Student: The target is a DinB-like domain-containing protein from Bacillaceae, with this sequence: METTGMQKQFELTRSKLQEILEDLSEAEADLQPEGFNNTIRWQLGHVLVSAESFLFDYPGSGSPLSELYGEFFRSGTSPKYWQRSAPSLNDIKSNYQSQEKRIKDLPEEFWREEVTGPLAKFGIKTKSELFHFLLSHEAMHLGQIQSLKKLVERHKTTNQY

The starting minibinder is: MKTFEELSPEEQKEYIKDSIKFLKEQGVPEGDIDMLLQFYVAMINLFGLMTLEEMVKKYKKNN

Tutor: All the structures and binding effects here are computed estimates, which only experiments could confirm.

Student: I need a binder at least as good as the starting one. Does the mutant with V41->L and A42->L clear that bar?

Tutor: Yes, it is predicted to surpass it. Both mutations lie in the binder's second helix. L41 rests on target S75 as the valine did, while position 42 trades target F133 for F54 and H137. Binder F39 also reaches target F54, though binder L46 loses F133 and H137. Greasier side chains may suit this aromatic surface, but neither mutation can take the credit alone. This becomes the working design.

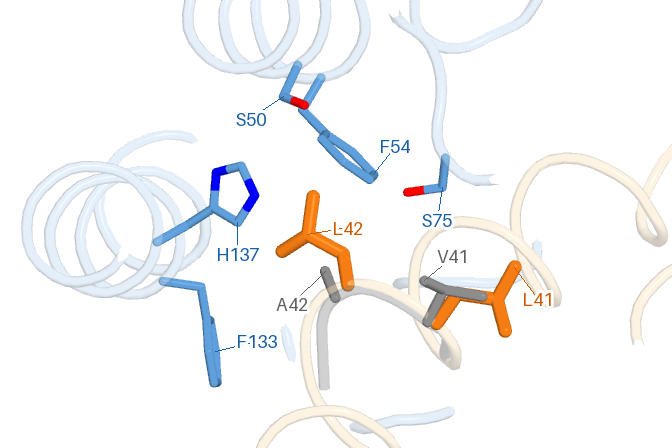
V41->L and A42->L near target F54, S75, F133 and H137, with old side chains gray, new ones orange and target residues blue. Each close-up shows one of several predicted models, with close polar atoms joined by dashes; the text follows the consensus of the predictions, so the two can differ.

Student: Is binding diminished with I16->R and L42->A?

Tutor: Yes, it is predicted to be diminished. I16, in the first helix, only grazes target S75 and G76, while L42 sits against target F54 and H137. The mutant has no reliable modelled placement, so I cannot describe new contacts or divide the blame. The working design stays.

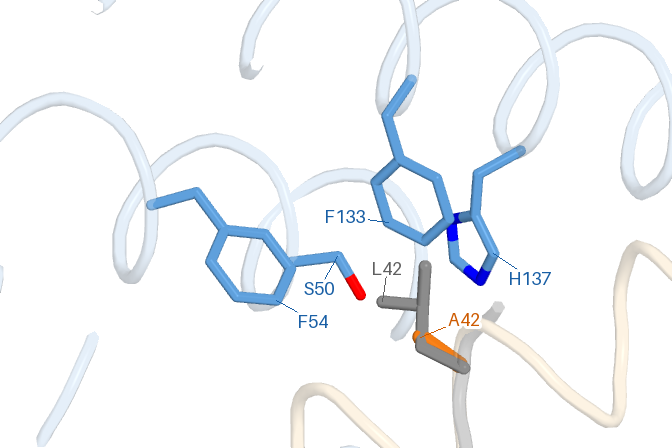
L42->A beside target S50, F54, F133 and H137.

Student: Is the L46->P mutant predicted to bind more strongly?

Tutor: Yes, much more strongly. Late in the second helix, proline touches target M140 just as leucine did. The differences lie elsewhere: binder E5 gains a hydrogen bond to target Q144, binder D32 a salt bridge to target K121, and binder L42 a contact with target H46, while binder L36 leaves target F122. Proline constrains the backbone, so it may reshape the helix and reseat the binder. P46 is carried forward.

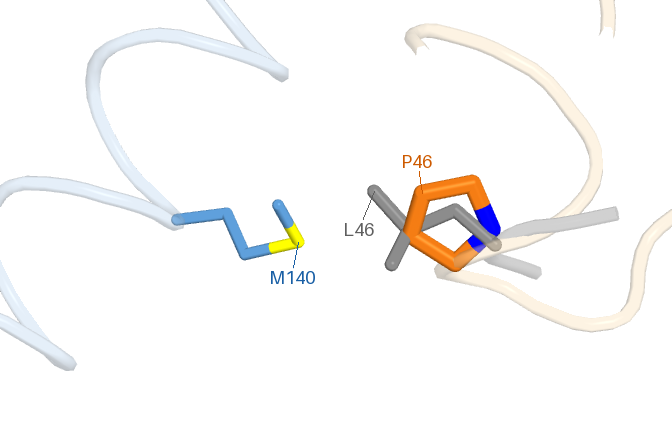
L46->P beside target M140.

Student: Which direction does binding move with M35->D and L42->A?

Tutor: Upward, in the predictions. M35, in the second helix, lies against target F54, Y58, P118 and L119. Aspartate keeps only Y58 but adds a hydrogen bond to the backbone of target G60. Alanine gives up leucine's packing on target H46, S50, F54 and H137 for a few light touches. Meanwhile, binder Q38 bonds to the backbone of target S75, and binder P9 and I44 reach target K80 and F133, respectively. Smaller side chains may let their neighbours settle closer. Both mutations join the working design.

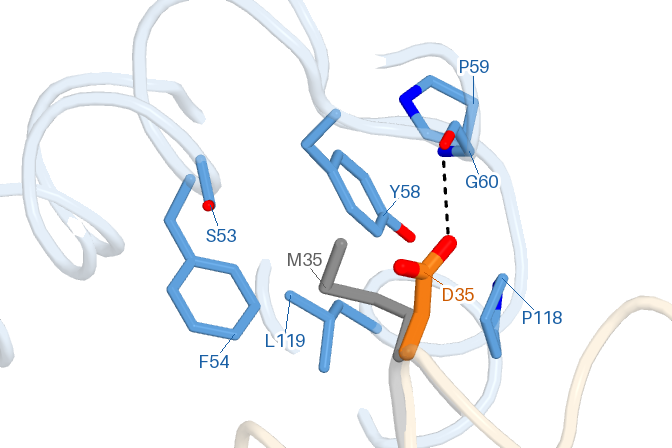
M35->D among target F54, Y58, G60, P118 and L119.

Student: Does the mutant with L36->K and N62->Q at least match the working design?

Tutor: No, it is predicted to fall far short. L36 covers target P118, and N62, in the third helix, hydrogen-bonds to the backbone of target K121 and F122. The mutant's position on the target is too uncertain to read. A charge may suit the proline ring poorly, or the longer amide may miss its partners.

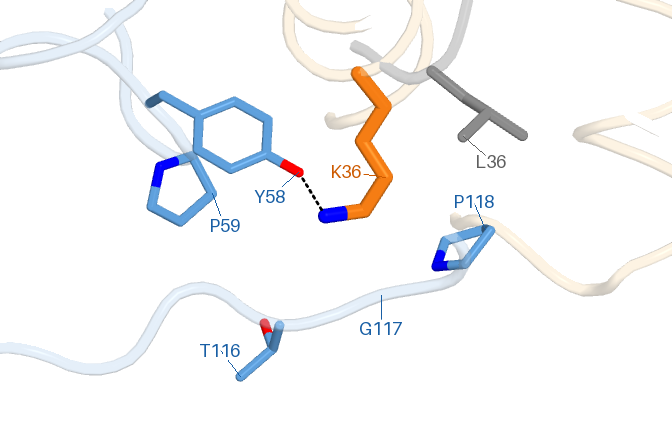
L36->K near target Y58, P59 and P118.

Student: Do D32->L and D34->S diminish binding?

Tutor: Yes, sharply, by the computed estimate. These aspartates, early in the second helix, form salt bridges with target K121 and R74, respectively. L32 still touches target P118 but cannot pair with a charge, and S34 finds no lasting partner. Losing both bridges is the likely cost, though their shares are unknown.

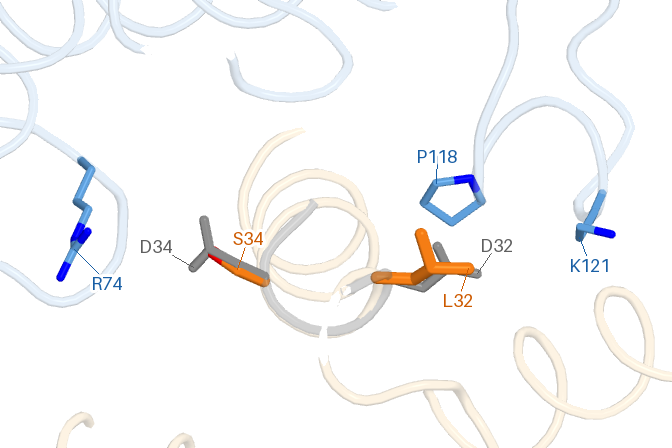
D32->L and D34->S with target R74, P118 and K121.

Student: Is stronger binding expected from I16->F with L36->N?

Tutor: No, it is expected to be much weaker. F16 skims target S75 and G76 as isoleucine did, while N36 nearly loses leucine's hold on target P118. Binder D35 also loses its bond to target G60, and binder F39 its contact with target L130. Both polar replacements for L36 appear in poor mutants, suggesting a nonpolar preference, although each has a companion mutation.

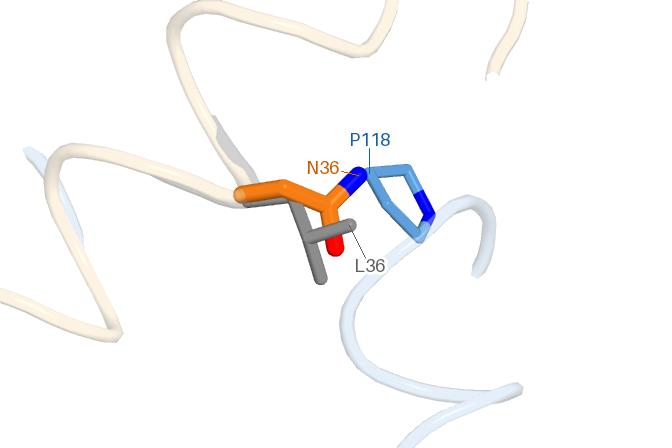
L36->N beside target P118.

Student: Which way does binding go with D35->I and K57->E?

Tutor: Nowhere; the prediction stays about flat. Isoleucine gives up the bond to target G60, keeps Y58 and adds P59 and P118, while binder L36 comes off P118. Nonpolar contact may compensate for the hydrogen bond. Position 57, in the third helix, has no steady partner with either charge. The working design keeps D35 and K57.

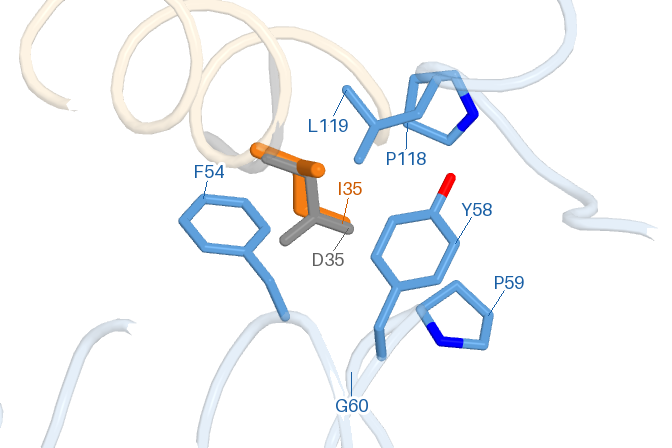
D35->I near target Y58, P59, G60 and P118.

Student: I want to lose no ground. Does F39->V clear that bar?

Tutor: No, it misses by a wide margin in the predictions. From the middle of the second helix, F39 fills a hydrophobic pocket of target F54, L119, F122, I124, L130 and F133. Valine reaches only F54 and L119, and binder D32 loses its salt bridge. New contacts from binder A42 and N63 do not make up for it. This single mutation suggests the pocket needs a large side chain.

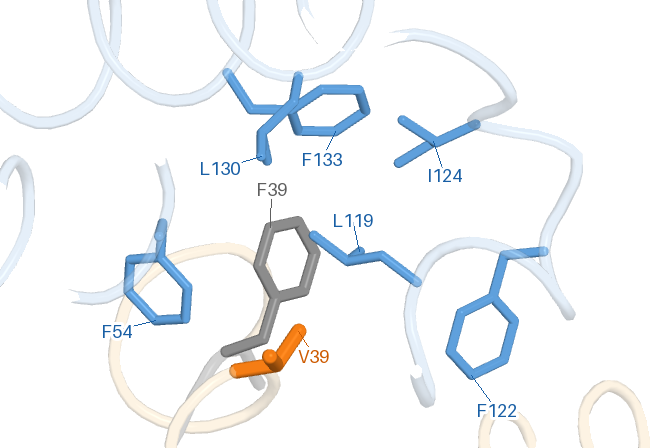
F39->V among target F54, L119, F122, I124, L130 and F133.

Student: Is binding diminished in the D35->E mutant?

Tutor: No, it is predicted to be essentially undiminished. The longer glutamate leaves target Y58 and G60 to lie against P118 and L119. Aspartate, isoleucine and glutamate fare alike, so the G60 bond seems replaceable. With no gain, D35 stays.

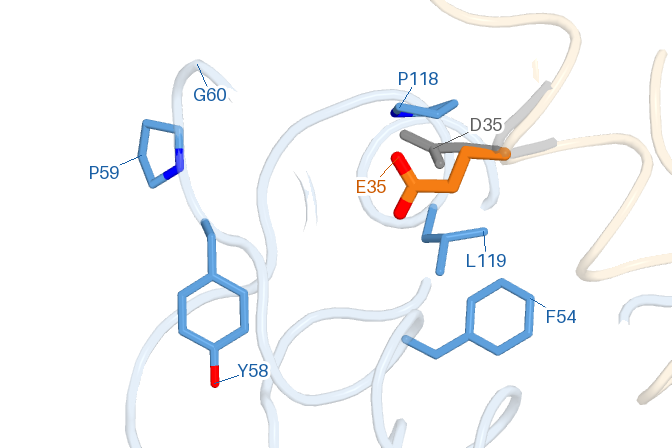
D35->E near target Y58, G60, P118 and L119.

Student: Is the mutant with P9->R and I16->V predicted to bind more tightly?

Tutor: No, more weakly. P9 opens the first helix and nestles against target S78, K80 and Y81. Arginine keeps Y81 and bonds to the backbone of target G76, while V16 has no stable contact. Binder F4, E5 and E10 lose their links to target S75, H141 and K80, respectively. The compact proline may help seat this whole end, though the valine could contribute to the loss.

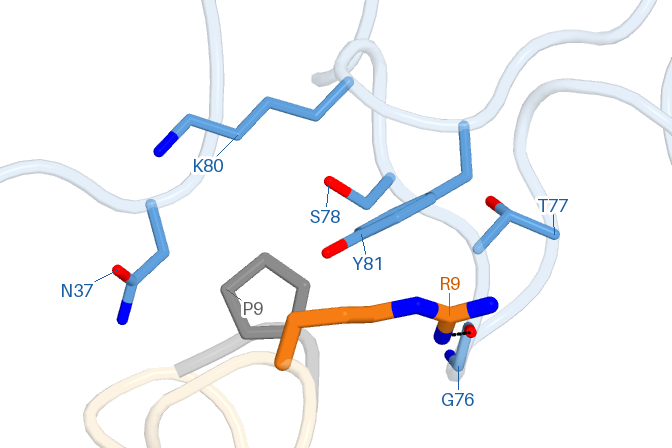
P9->R near target G76, S78, K80 and Y81.

Student: Where do K13->M and I16->Q take binding?

Tutor: Nowhere much, as modelled. M13 lies on target Y81 as lysine did, suggesting that the chain's nonpolar length matters more than its charge. Q16, like isoleucine, only brushes target S75 and G76. Neither is adopted.

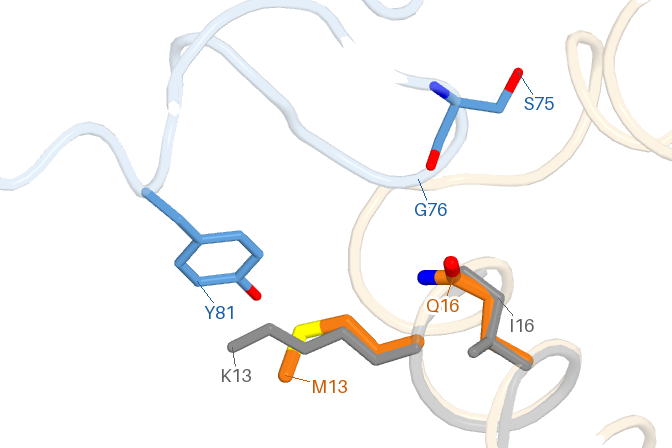
K13->M and I16->Q with target S75, G76 and Y81.

Student: Does the mutant with S8->D and E10->Q hold up against the working design?

Tutor: Yes, it is predicted roughly to match it. Position 8, just before the first helix, grazes target N37 either way. Q10 loses glutamate's salt bridge to target K80 and hydrogen bond to Y81. Those links may be worth little, as is common where water competes, unless D8 offsets their loss. The working design is unchanged.

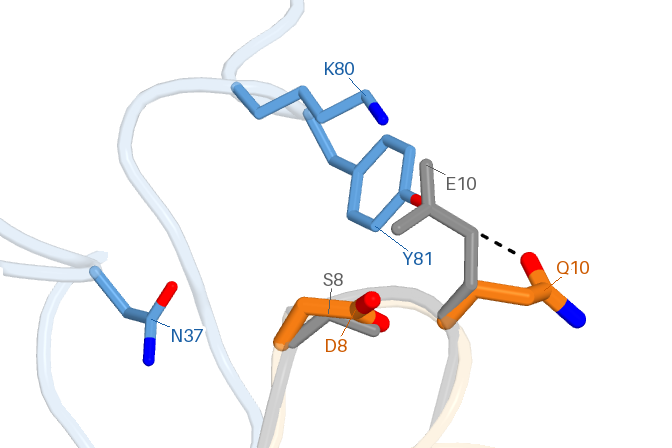
S8->D and E10->Q with target N37, K80 and Y81.

Student: Does binding suffer with E5->R and Q38->R?

Tutor: Yes, the computed binding drops. E5, in the binder's opening loop, hydrogen-bonds to target H141 and Q144, whereas arginine merely rests on M140 and Q144. In the second helix, R38 abandons glutamine's contacts with target R74 and S75 for F54 and a hydrogen bond to S53. Binder P9 also slips off target K80. The new contacts seem a poor trade, but either mutation could be responsible.

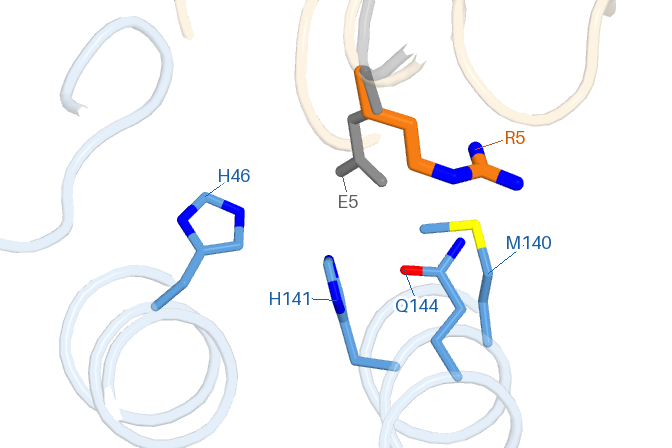
E5->R near target M140, H141 and Q144.

Student: Should M43->F with N63->S bind more strongly?

Tutor: No, its predicted binding is comparable. In the second helix, phenylalanine meets the same target residues as methionine: F54, F133, L134 and H137. Binder Q38 picks up F54 too, while the terminal S63 loosens asparagine's contact with target K121. Position 43 seems to accept either large hydrophobe, and neither mutation is kept.

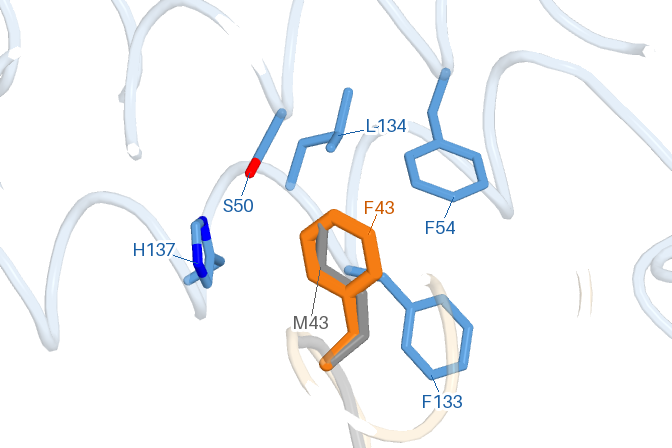
M43->F among target F54, F133, L134 and H137.

Student: Which direction does binding move with E10->I and M50->R?

Tutor: Downward, by prediction. I10 loses the polar links to target K80 and Y81. M50, in the loop after the second helix, leans on target F122, but arginine finds no steady partner. Binder D35 loses its G60 bond too. Since the Q10 mutant loses the same K80 and Y81 links without evident cost, I suspect position 50, though isoleucine may be unwelcome in its own way.

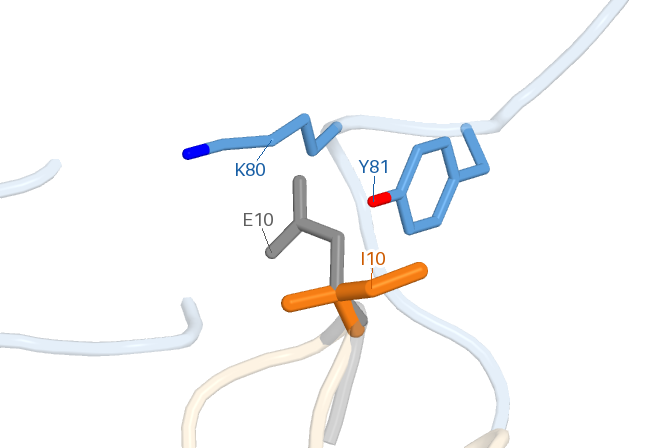
E10->I beside target K80 and Y81.

Student: Is the mutant with E6->Y and F39->Q at least as good as the working design?

Tutor: No, it is predicted to be far worse. Position 6, in the opening loop, bonds to target N37 through its backbone, which tyrosine preserves. Q39 touches target F54, Y58 and L119 but loses F122, I124, L130 and F133. Binder M43 also loses target L134 and H137. As with valine, an underfilled pocket is the likely cause, now with a polar amide in greasy surroundings.

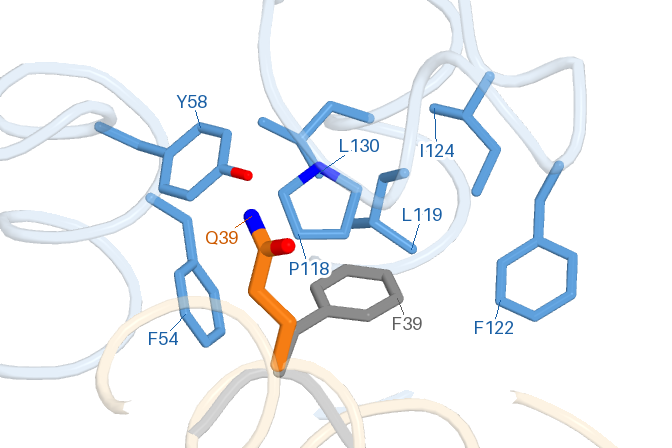
F39->Q near target F54, L119, F122, I124 and L130.

Student: Is binding diminished by D32->N with P46->Q?

Tutor: Yes, greatly, according to the predictions. No dependable bound arrangement emerges, so new contacts are unknown. Asparagine lacks the charge that D32 offers target K121, and glutamine removes the backbone constraint of the proline beside target M140. Either change might unseat the binder.

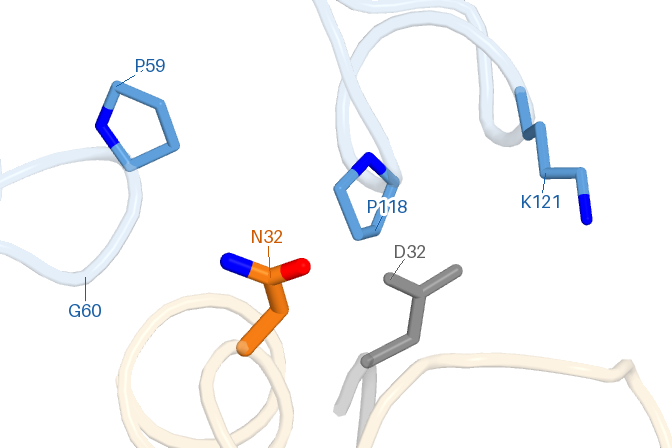
D32->N near target P118 and K121.

Student: Is the mutant with D32->V and Q38->R predicted to bind more strongly?

Tutor: No, it appears to bind more weakly. V32 keeps target P118 but loses the K121 salt bridge. R38 exchanges glutamine's bond to target S75 for one to the G60 backbone and touches F54, but brings its positive charge close to target R74. Binder P9 again leaves target K80. Lost attraction and added repulsion could both contribute.

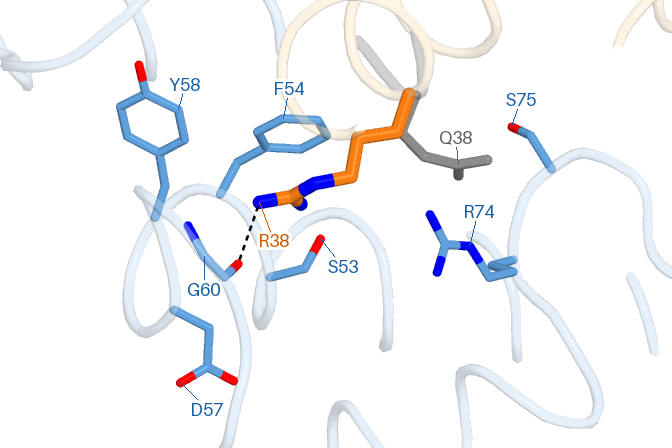
Q38->R among target F54, G60, R74 and S75.

Student: Which design comes out best overall?

Tutor: The working design with M35->D, V41->L and L46->P, and with position 42 back at alanine. It is predicted to bind far better than the start, with a confidently modelled interface. Its sequence is: MKTFEELSPEEQKEYIKDSIKFLKEQGVPEGDIDDLLQFYLAMINPFGLMTLEEMVKKYKKNN

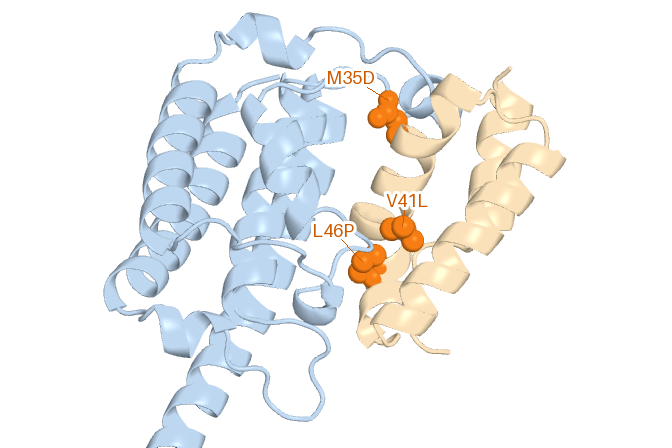
The final complex, with the target pale blue, the binder pale orange and side chains that differ from the start as orange spheres.

Student: What does this target want from a binder?

Tutor: The predictions favor a second helix with a hydrophobic centre. The clearest single-mutation evidence supports phenylalanine at 39, filling the target pocket that includes F54, F122 and F133, and proline rather than leucine at 46. Methionine or phenylalanine serves at 43. Paired mutations suggest keeping L36 on target P118 and M50 on target F122.

Around that centre, they favor acidic D32 and D34 facing target K121 and R74, hydrogen-bonding E5 and Q38, and compact P9 against target Y81, though none of these is isolated. Position 35 accepts aspartate, glutamate or isoleucine, and positions 8, 13, 57 and 63 look tolerant.

Above all, the predictions argue against a small or polar residue at 39. More tentatively, they argue against polar residues at 36, removing the charge at 32, and arginine at 38, near the target's own R74.